# Designing a minibinder against a copper amine oxidase-like N-terminal domain protein

The target is the copper amine oxidase-like N-terminal domain-containing protein from Paenibacillus montanisoli.

Target sequence: MFHGFIPFKVIRCVTKEKKMTKIRVTFLSICTLFLLCSTVNAERRIMLNVQNRVVEDAQLQPMMIDGTMFIPVRTFALLPDTQIIWNESSKTVTITHIKTNNQLTVVPRKGANTVNNYAQIINGRVYVLLRDTATKLHVGVDWNQRTGTVYVYRAEYMRKS

Starting binder: LKELREGVDRALNKVNPAMFVIRQEQKKNDTPETRRIAESLSEMRETLTALLQRVEAAEAAAQ

This is the structural model for those sequences.
Amino acid sequence: MFHGFIPFKVIRCVTKEKKMTKIRVTFLSICTLFLLCSTVNAERRIMLNVQNRVVEDAQLQPMMIDGTMFIPVRTFALLPDTQIIWNESSKTVTITHIKTNNQLTVVPRKGANTVNNYAQIINGRVYVLLRDTATKLHVGVDWNQRTGTVYVYRAEYMRKS
Amino acid sequence: LKELREGVDRALNKVNPAMFVIRQEQKKNDTPETRRIAESLSEMRETLTALLQRVEAAEAAAQ
């Protein structure tokens, strides 16, 4: 003798959904979720670390443009043995590693198509695509999602005290 | 404290080339193993960076 049927007890909703206590509980739950979401989304600022040091200067910070990170070209001057020169005749910026003479010249442009602009002028400052520029300069760039930190560094360098 | 700061800075300067290498490897072939190595190096860099900040603050306070 056996029972081939397994009854499932279906939890029925209360026949009347108009009880104020259920509405209040639902509202509190939604508000709690919104508060948690707001806390999680609160201002995860991009922190900048250049060659083992946190950079707090607002004028040197990266920015996101259409999901792509740009950085002021001047920020590369914080790297050891790095020189940045503006050429007024050609309207170009040259980034040079003094010890190897490895260099990159960029032509900053105003406006138009920001997704295709390798170098842009924003508020009087030259910004460059961070990863593309770092790759061409053999500079390391890492993003740490957990801390919201971007690291910019020369891989082969020993700081002298 | 100066010797400690210099030691931590040297350690970071050894982590940086290792991080550069693992990121290049990830560009070629991103595997769970390379991600775990990169995560371990990243945690090490975070720890050393925090230590460096504390040591530098202690040096400043001692002056």
């Amino acid at each position: 003798m056996f029972h081939g049927f397994i009854p499932f007890k279906v939890i029925r909703c209360v026949t009347k959904e108009k009880k104020m206590t259920k509405i209040r509980v639902t509202f509190l739950s939604i508000c709690t979720l919104f508060l948690l979401c707001s806390t999680v989304n609160a201002e995860r600022r991009i922190m900048l670390n250049v060659q083992n040091r946190v950079v707090e200067d607002a004028q040197l910070q990266p920015m996101m443009i259409d999901g792509t990170m740009f950085i002021p070209v001047r920020t590369f001057a914080l790297l050891p043995d790095t020189q940045i020169i503006w050429n007024e005749s050609s309207k170009t910026v040259t980034i040079t590693h003094i010890k190897t003479n490895n260099q990159l010249t960029v032509v900053p442009r105003k406006g138009a198509n920001t997704v295709n602009n390798y170098a842009q002028i924003i508020n009087g400052r030259v910004y460059v695509l961070l990863r593309d520029t770092a790759t061409k300069l053999h500079v390391g760039v890492d993003w740490n999602q957990r801390t919201g930190t971007v690291y910019v560094y020369r891989a082969e360098y020993m700081r002298k005290s | 404290l100066k010797e400690l700061r210099e030691g931590v800075d040297r350690a970071l300067n050894k982590v940086n080339p290792a991080m550069f290498v693992i990121r290049q490897e990830q560009k070629k072939n991103d595997t769970p193993e390379t991600r775990r190595i990169a995560e371990s190096l990243s945690e090490m860099r975070e720890t050393l960076t925090a230590l460096l900040q504390r040591v530098e603050a202690a040096e400043a306070a001692a002056q």

Every structure and binding effect described here is a computational prediction, and none is a laboratory measurement.

## The middle of helix 2

The first mutant is R45Y, in binder helix 2, and it is predicted to perform far worse than the starting design, our initial reference. R45 lies against target D142 and Y151 and forms a salt bridge with D142. Tyrosine offers bulk but no positive charge, so losing that bridge is a plausible cause. The mutant has no reliable pose from which to read new contacts.

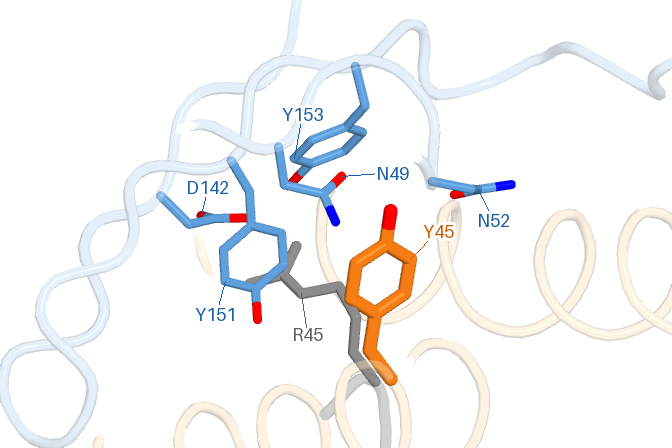
R45Y laid onto the reference pose, with the old side chain in gray, the new one in orange, and target N49, N52, D142, Y151 and Y153 in blue. Only one of the repeated predictions is pictured each time, with dashes for its possible hydrogen bonds; only those that persist from model to model count as bonds in the text.

Next door, E46R seems to hurt predicted binding badly. E46 hydrogen-bonds to target N144 and pairs with target R146. An arginine here would face another positive charge, which may be why no convincing complex emerges.

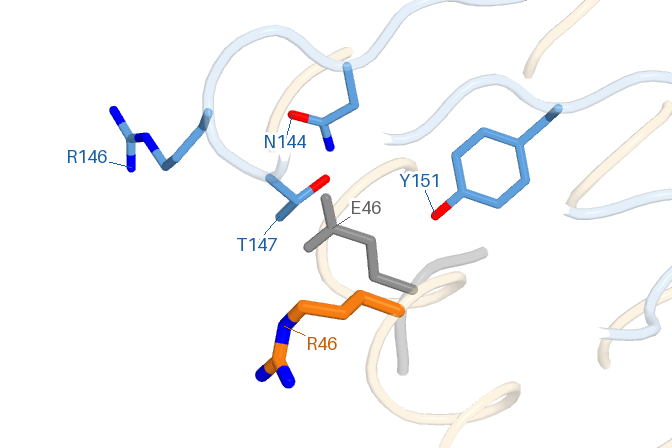
E46R beside target N144, R146, T147 and Y151.

For E46L, we'd expect binding to be much weaker than the reference's. Leucine avoids the repulsion, yet the binder's placement is again uncertain. Both mutants remove the carboxylate that serves target N144 and R146, which suggests that this group itself matters.

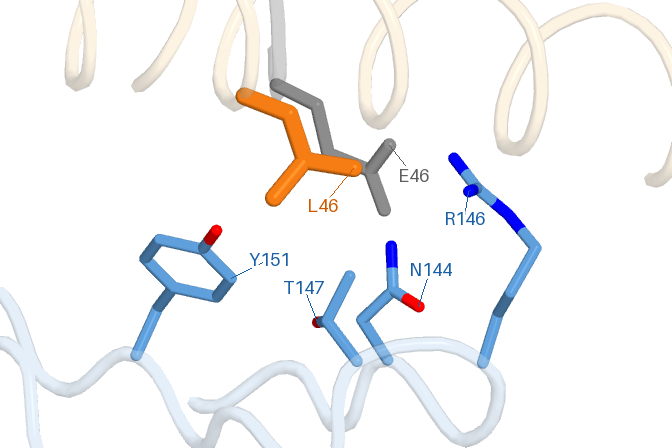
E46L beside target N144, R146, T147 and Y151.

The R45Q mutant performs far worse than the reference in the predictions. Glutamine is flexible and polar, but it is shorter than arginine and cannot form a salt bridge with target D142. No dependable pose results, so polarity alone appears insufficient.

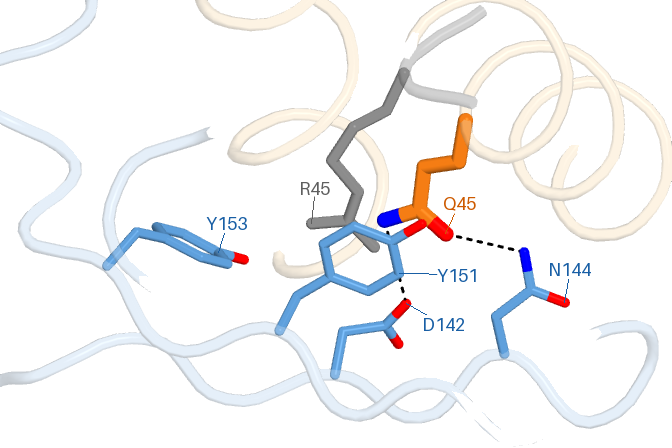
R45Q with target D142, N144, Y151 and Y153.

Combining P17H in helix 1 with R45I looks very damaging to modelled binding. In the reference, P17 rests on target A155 while R45 pairs with target D142, and the mutant cannot be placed with confidence. Losing the arginine could account for this alone, so we learn little about the histidine.

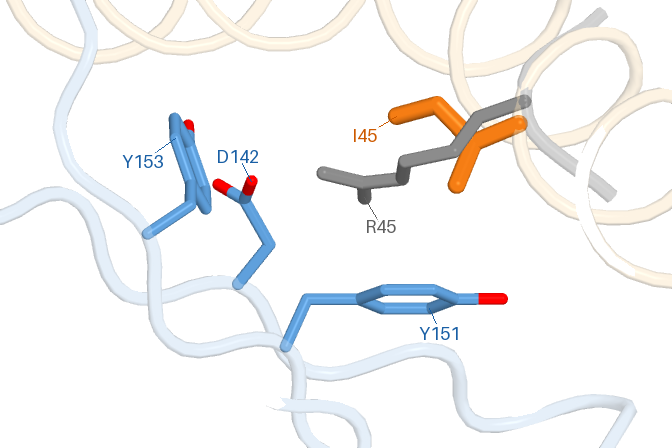
R45I laid onto the reference pose, near target D142, Y151 and Y153.

## Helix 1 and the patch around target A155

For V21E, in helix 1, we'd expect stronger binding than the reference's. V21 has no steady contact with the target, whereas the longer, negatively charged glutamate reaches R159 on a target helix. That new salt bridge is the likely source of the gain, and V21E becomes the reference.

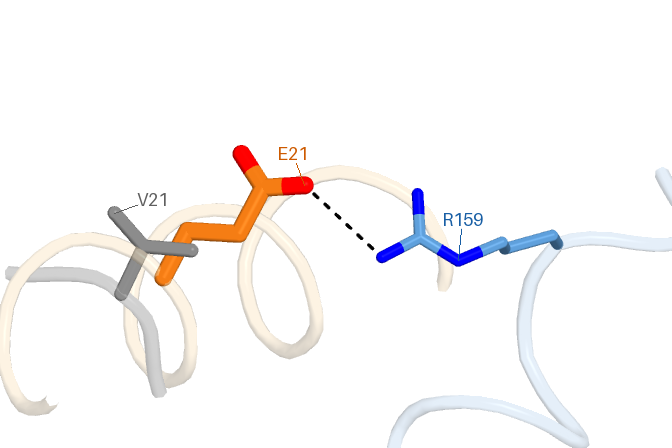
V21E with target R159.

Against the target, the P17A and F20S double mutant is predicted to do far worse than this new reference. P17 sits against target A155, M158 and R159, and alanine keeps only R159. The F20 ring covers target H138, G140, Y153 and A155, which serine exchanges for a hydrogen bond to R159. The smaller side chains probably give up too much packing, though their effects can't be separated.

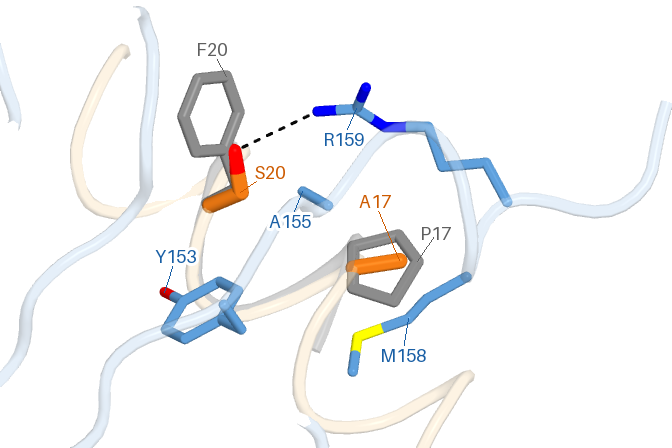
P17A and F20S near target Y153, A155, M158 and R159, with the old binder laid onto the new pose.

F20K with E46F appears to cost a great deal of predicted binding. In the current reference, E46 nestles against target N144, T147 and Y151 and hydrogen-bonds to each, which a phenylalanine side chain cannot do. Lysine, meanwhile, puts a charge where the F20 ring lies. Either could be responsible, and there is no trustworthy pose to consult.

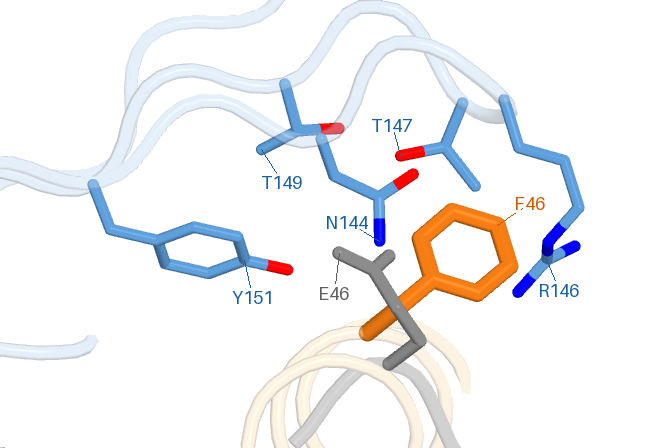
E46F laid onto the reference pose, among target N144, R146, T147, T149 and Y151.

With N13L, binding should be far weaker than the reference's, according to the prediction. N13 hydrogen-bonds to N52 in a target loop and leans on target M158. Leucine is similar in size and keeps the M158 contact, but loses the hydrogen bond. Binder M19 and R23 gain packing against target Y153 and D142, respectively, without making up the difference, so the amide looks important.

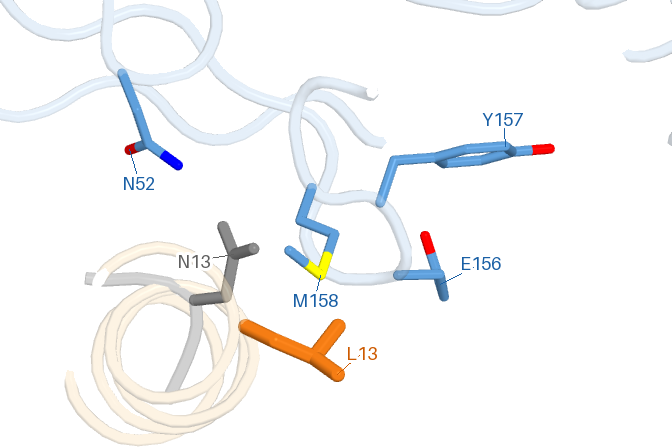
N13L with target N52, E156, Y157 and M158.

The mutant carrying F20M and E21K is computed to perform much worse than the reference. Methionine only grazes target V141 and Y153, in place of the ring's broad contact, and lysine loses the salt bridge to target R159. The binder also shifts. Its D9 gains a hydrogen bond to target N52, but P17 leaves target A155, R45 stops packing against target D142, and E46 loses its hydrogen bond to target T147. Mutations in one helix can thus disturb the other's contacts.

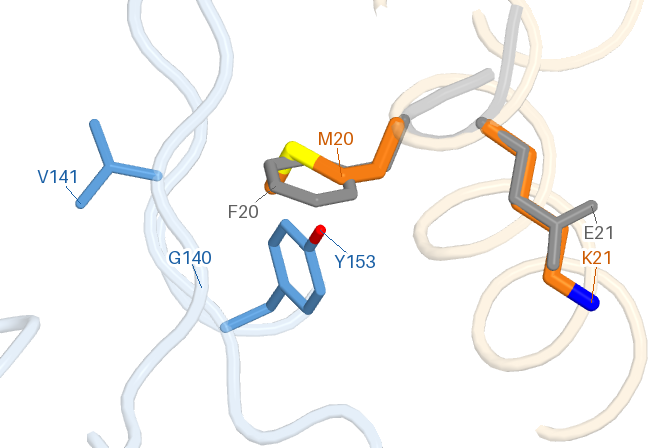
F20M and E21K near target G140, V141 and Y153, with the old binder laid onto the new pose.

L12Q seems to hurt predicted binding, though less severely. Both leucine and glutamine lie against target N52. Elsewhere, binder T49 gains a hydrogen bond to target Y151 and binder P17 loses its packing with target A155. These contacts don't clearly explain the decline.

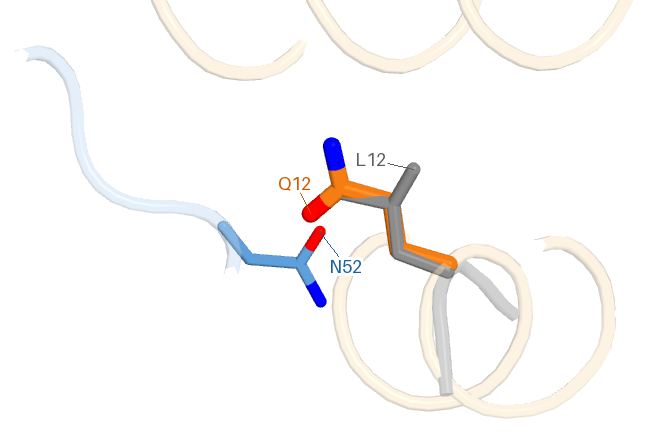
L12Q beside target N52.

For L12F together with F20L, we'd expect much weaker binding than the reference's. The pair puts a larger side chain by target N52 and removes the flat ring from the surface around target G140 and Y153. No credible pose is found. Simply keeping both positions hydrophobic is apparently not enough, although either swap could be at fault.

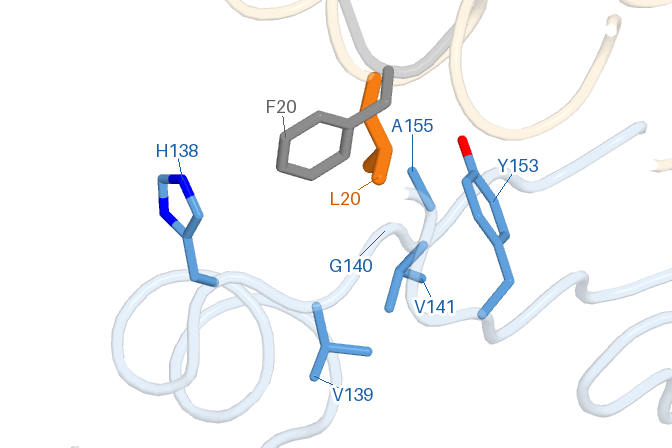
F20L laid onto the reference pose, near target H138, V139, G140, V141, Y153 and A155.

The P17S mutant is predicted to perform better than the reference. Where proline presses on target A155, M158 and R159, serine merely brushes A155 and M158, while binder D9 gains a hydrogen bond to target N52. Local packing doesn't explain the gain. One possibility is that removing a mid-helix proline restores a backbone hydrogen bond and eases strain. The earlier histidine and alanine came with other mutations that could have masked such a benefit. P17S joins V21E in the reference.

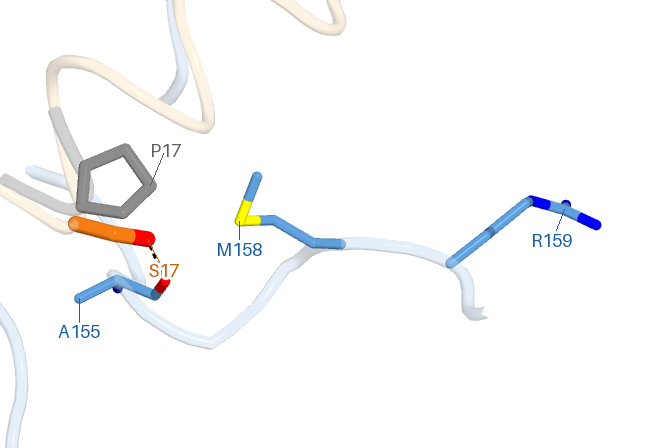
P17S with target A155, M158 and R159.

F20Y seems to matter little for predicted binding. Tyrosine keeps the contacts with target G140, Y153 and A155, though not H138, which fits the idea that this surface suits an aromatic ring. With no clear gain, the reference keeps F20.

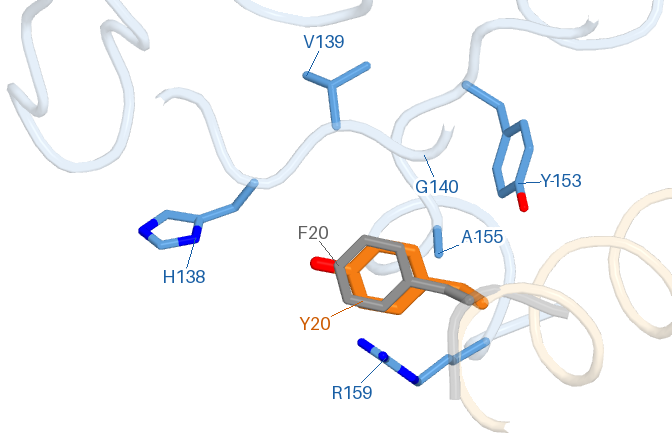
F20Y among target H138, V139, G140, Y153, A155 and R159.

## The target's N52–R53 loop and D142 strand

For A11S in helix 1 plus E56L in helix 2, we'd expect binding to be stronger than the reference's. Neither alanine nor serine at position 11 has a steady target contact. Binder E56 lies against target R53 and forms a salt bridge with it, whereas leucine hardly reaches it, and the hydrogen bond from binder D9 to target N52 also disappears. The contacts don't account for the improvement, and neither mutation can be credited alone. Both are carried into the reference.

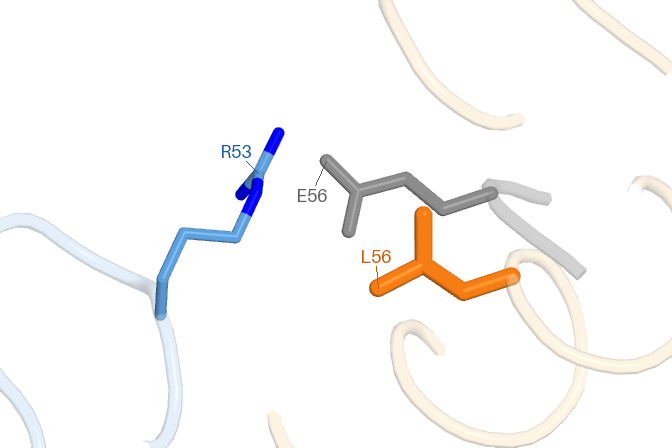
E56L beside target R53.

Against the target, N16L is predicted to fare far worse than the updated reference. N16, in helix 1, hydrogen-bonds to target N52 while fitting against target Y153 and M158. With leucine, the binder has no well-defined placement. As at position 13, the likely problem is replacing a hydrogen-bonding amide with a purely nonpolar group.

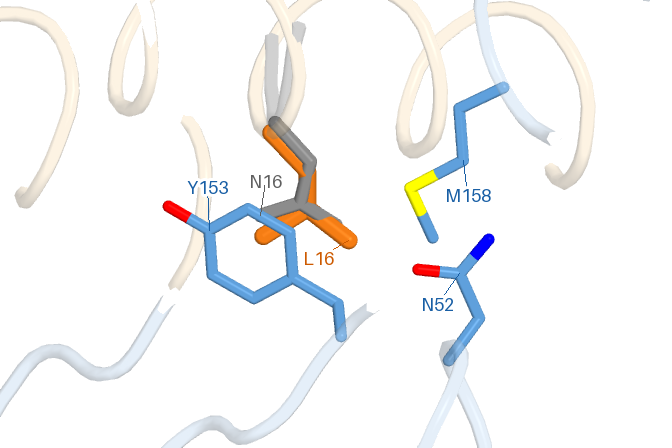
N16L laid onto the reference pose, near target N52, Y153 and M158.

E21R with R45Y appears to weaken modelled binding sharply. By now E21 makes only glancing contact with target R159, but arginine would bring a like charge to that neighborhood. R45Y again removes a salt bridge to target D142. The pose is unreliable, and since R45Y does so poorly alone, it may explain the whole result.

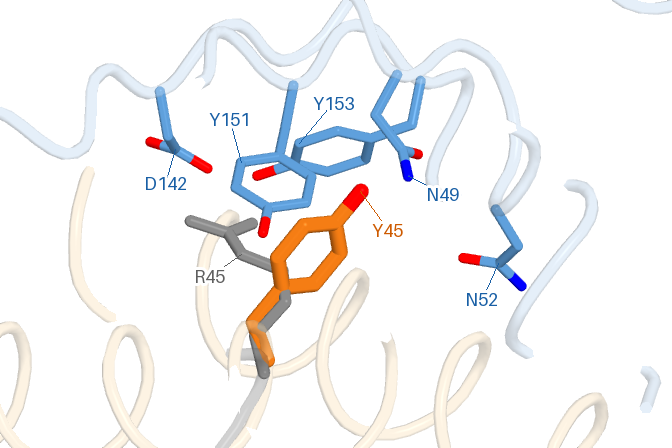
R45Y laid onto the reference pose, near target N49, N52, D142, Y151 and Y153.

For N13I with R45F, expected binding is far weaker than the reference's. These nonpolar side chains can supply neither N13's hydrogen bond to target N52 nor R45's salt bridge to target D142, and no convincing complex is predicted. That agrees with the single mutants at both positions, without showing which loss counts for more.

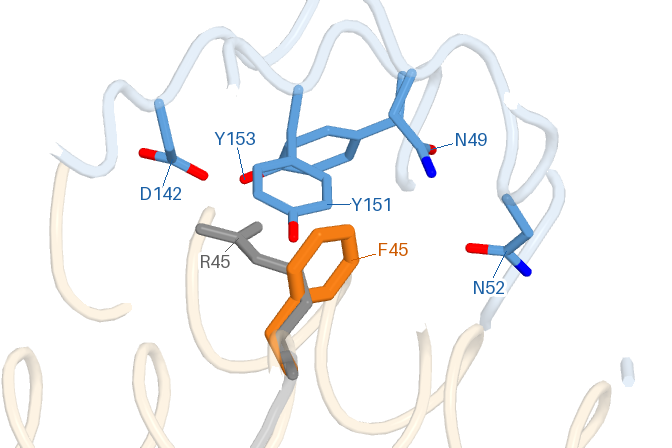
R45F laid onto the reference pose, near target N49, N52, D142, Y151 and Y153.

The D9S and R23E mutant, with both changes in helix 1, is computed to perform far worse than the reference. D9 and R23 form salt bridges with target R53 and D142, respectively. The mutant adopts a different pose, in which S9 touches and hydrogen-bonds to the target's own E56, and E23 has no steady partner. The original charge pairs may help orient the helix, and a glutamate would probably be repelled by target D142.

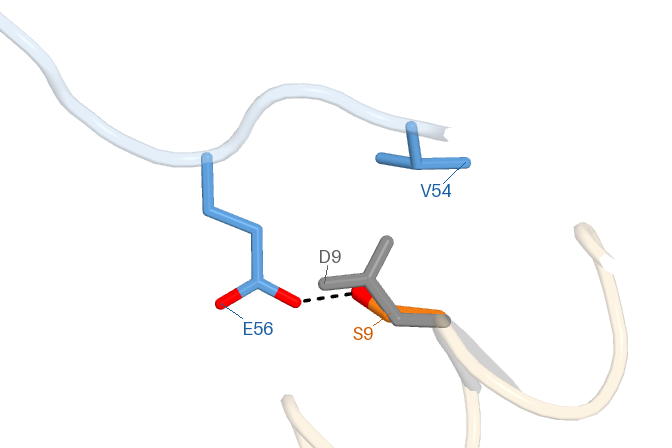
D9S near target V54 and E56, with the old binder laid onto the new pose.

## The whole interface

The best design carries A11S, P17S, V21E and E56L. It is predicted to bind far better than the starting design, and its interface is modelled with confidence.

Final binder: LKELREGVDRSLNKVNSAMFEIRQEQKKNDTPETRRIAESLSEMRETLTALLQRVLAAEAAAQ

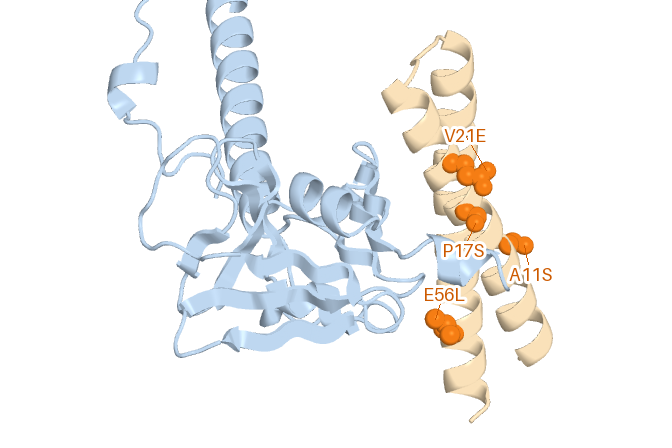
The final complex, with the target in pale blue, the binder in pale orange, and the side chains changed by A11S, P17S, V21E and E56L as orange spheres.

On binder helix 2, the predictions favor arginine at 45 to pair with target D142 and lie along Y151, and glutamate at 46 to hydrogen-bond with target N144, T147 and Y151. Binder S42 and E43 also meet target N144 and R146, respectively, though neither is tested by mutation.

On helix 1, they favor asparagines at 13 and 16 for hydrogen bonding to target N52, leucine over glutamine at 12, and phenylalanine or tyrosine at 20 to cover target G140, Y153 and A155. Binder D9 and R23 look worth keeping opposite target R53 and D142, although they are only tested together. Serine is preferred to proline at 17, and glutamate to valine at 21, even though the salt bridge to target R159 doesn't persist. Binder S11 and L56 are supported only as a pair.

The predictions argue against replacing R45 or E46, against nonpolar substitutes for N13 and N16, and, less directly, against losing the ring at 20 or setting an acidic side chain opposite target D142.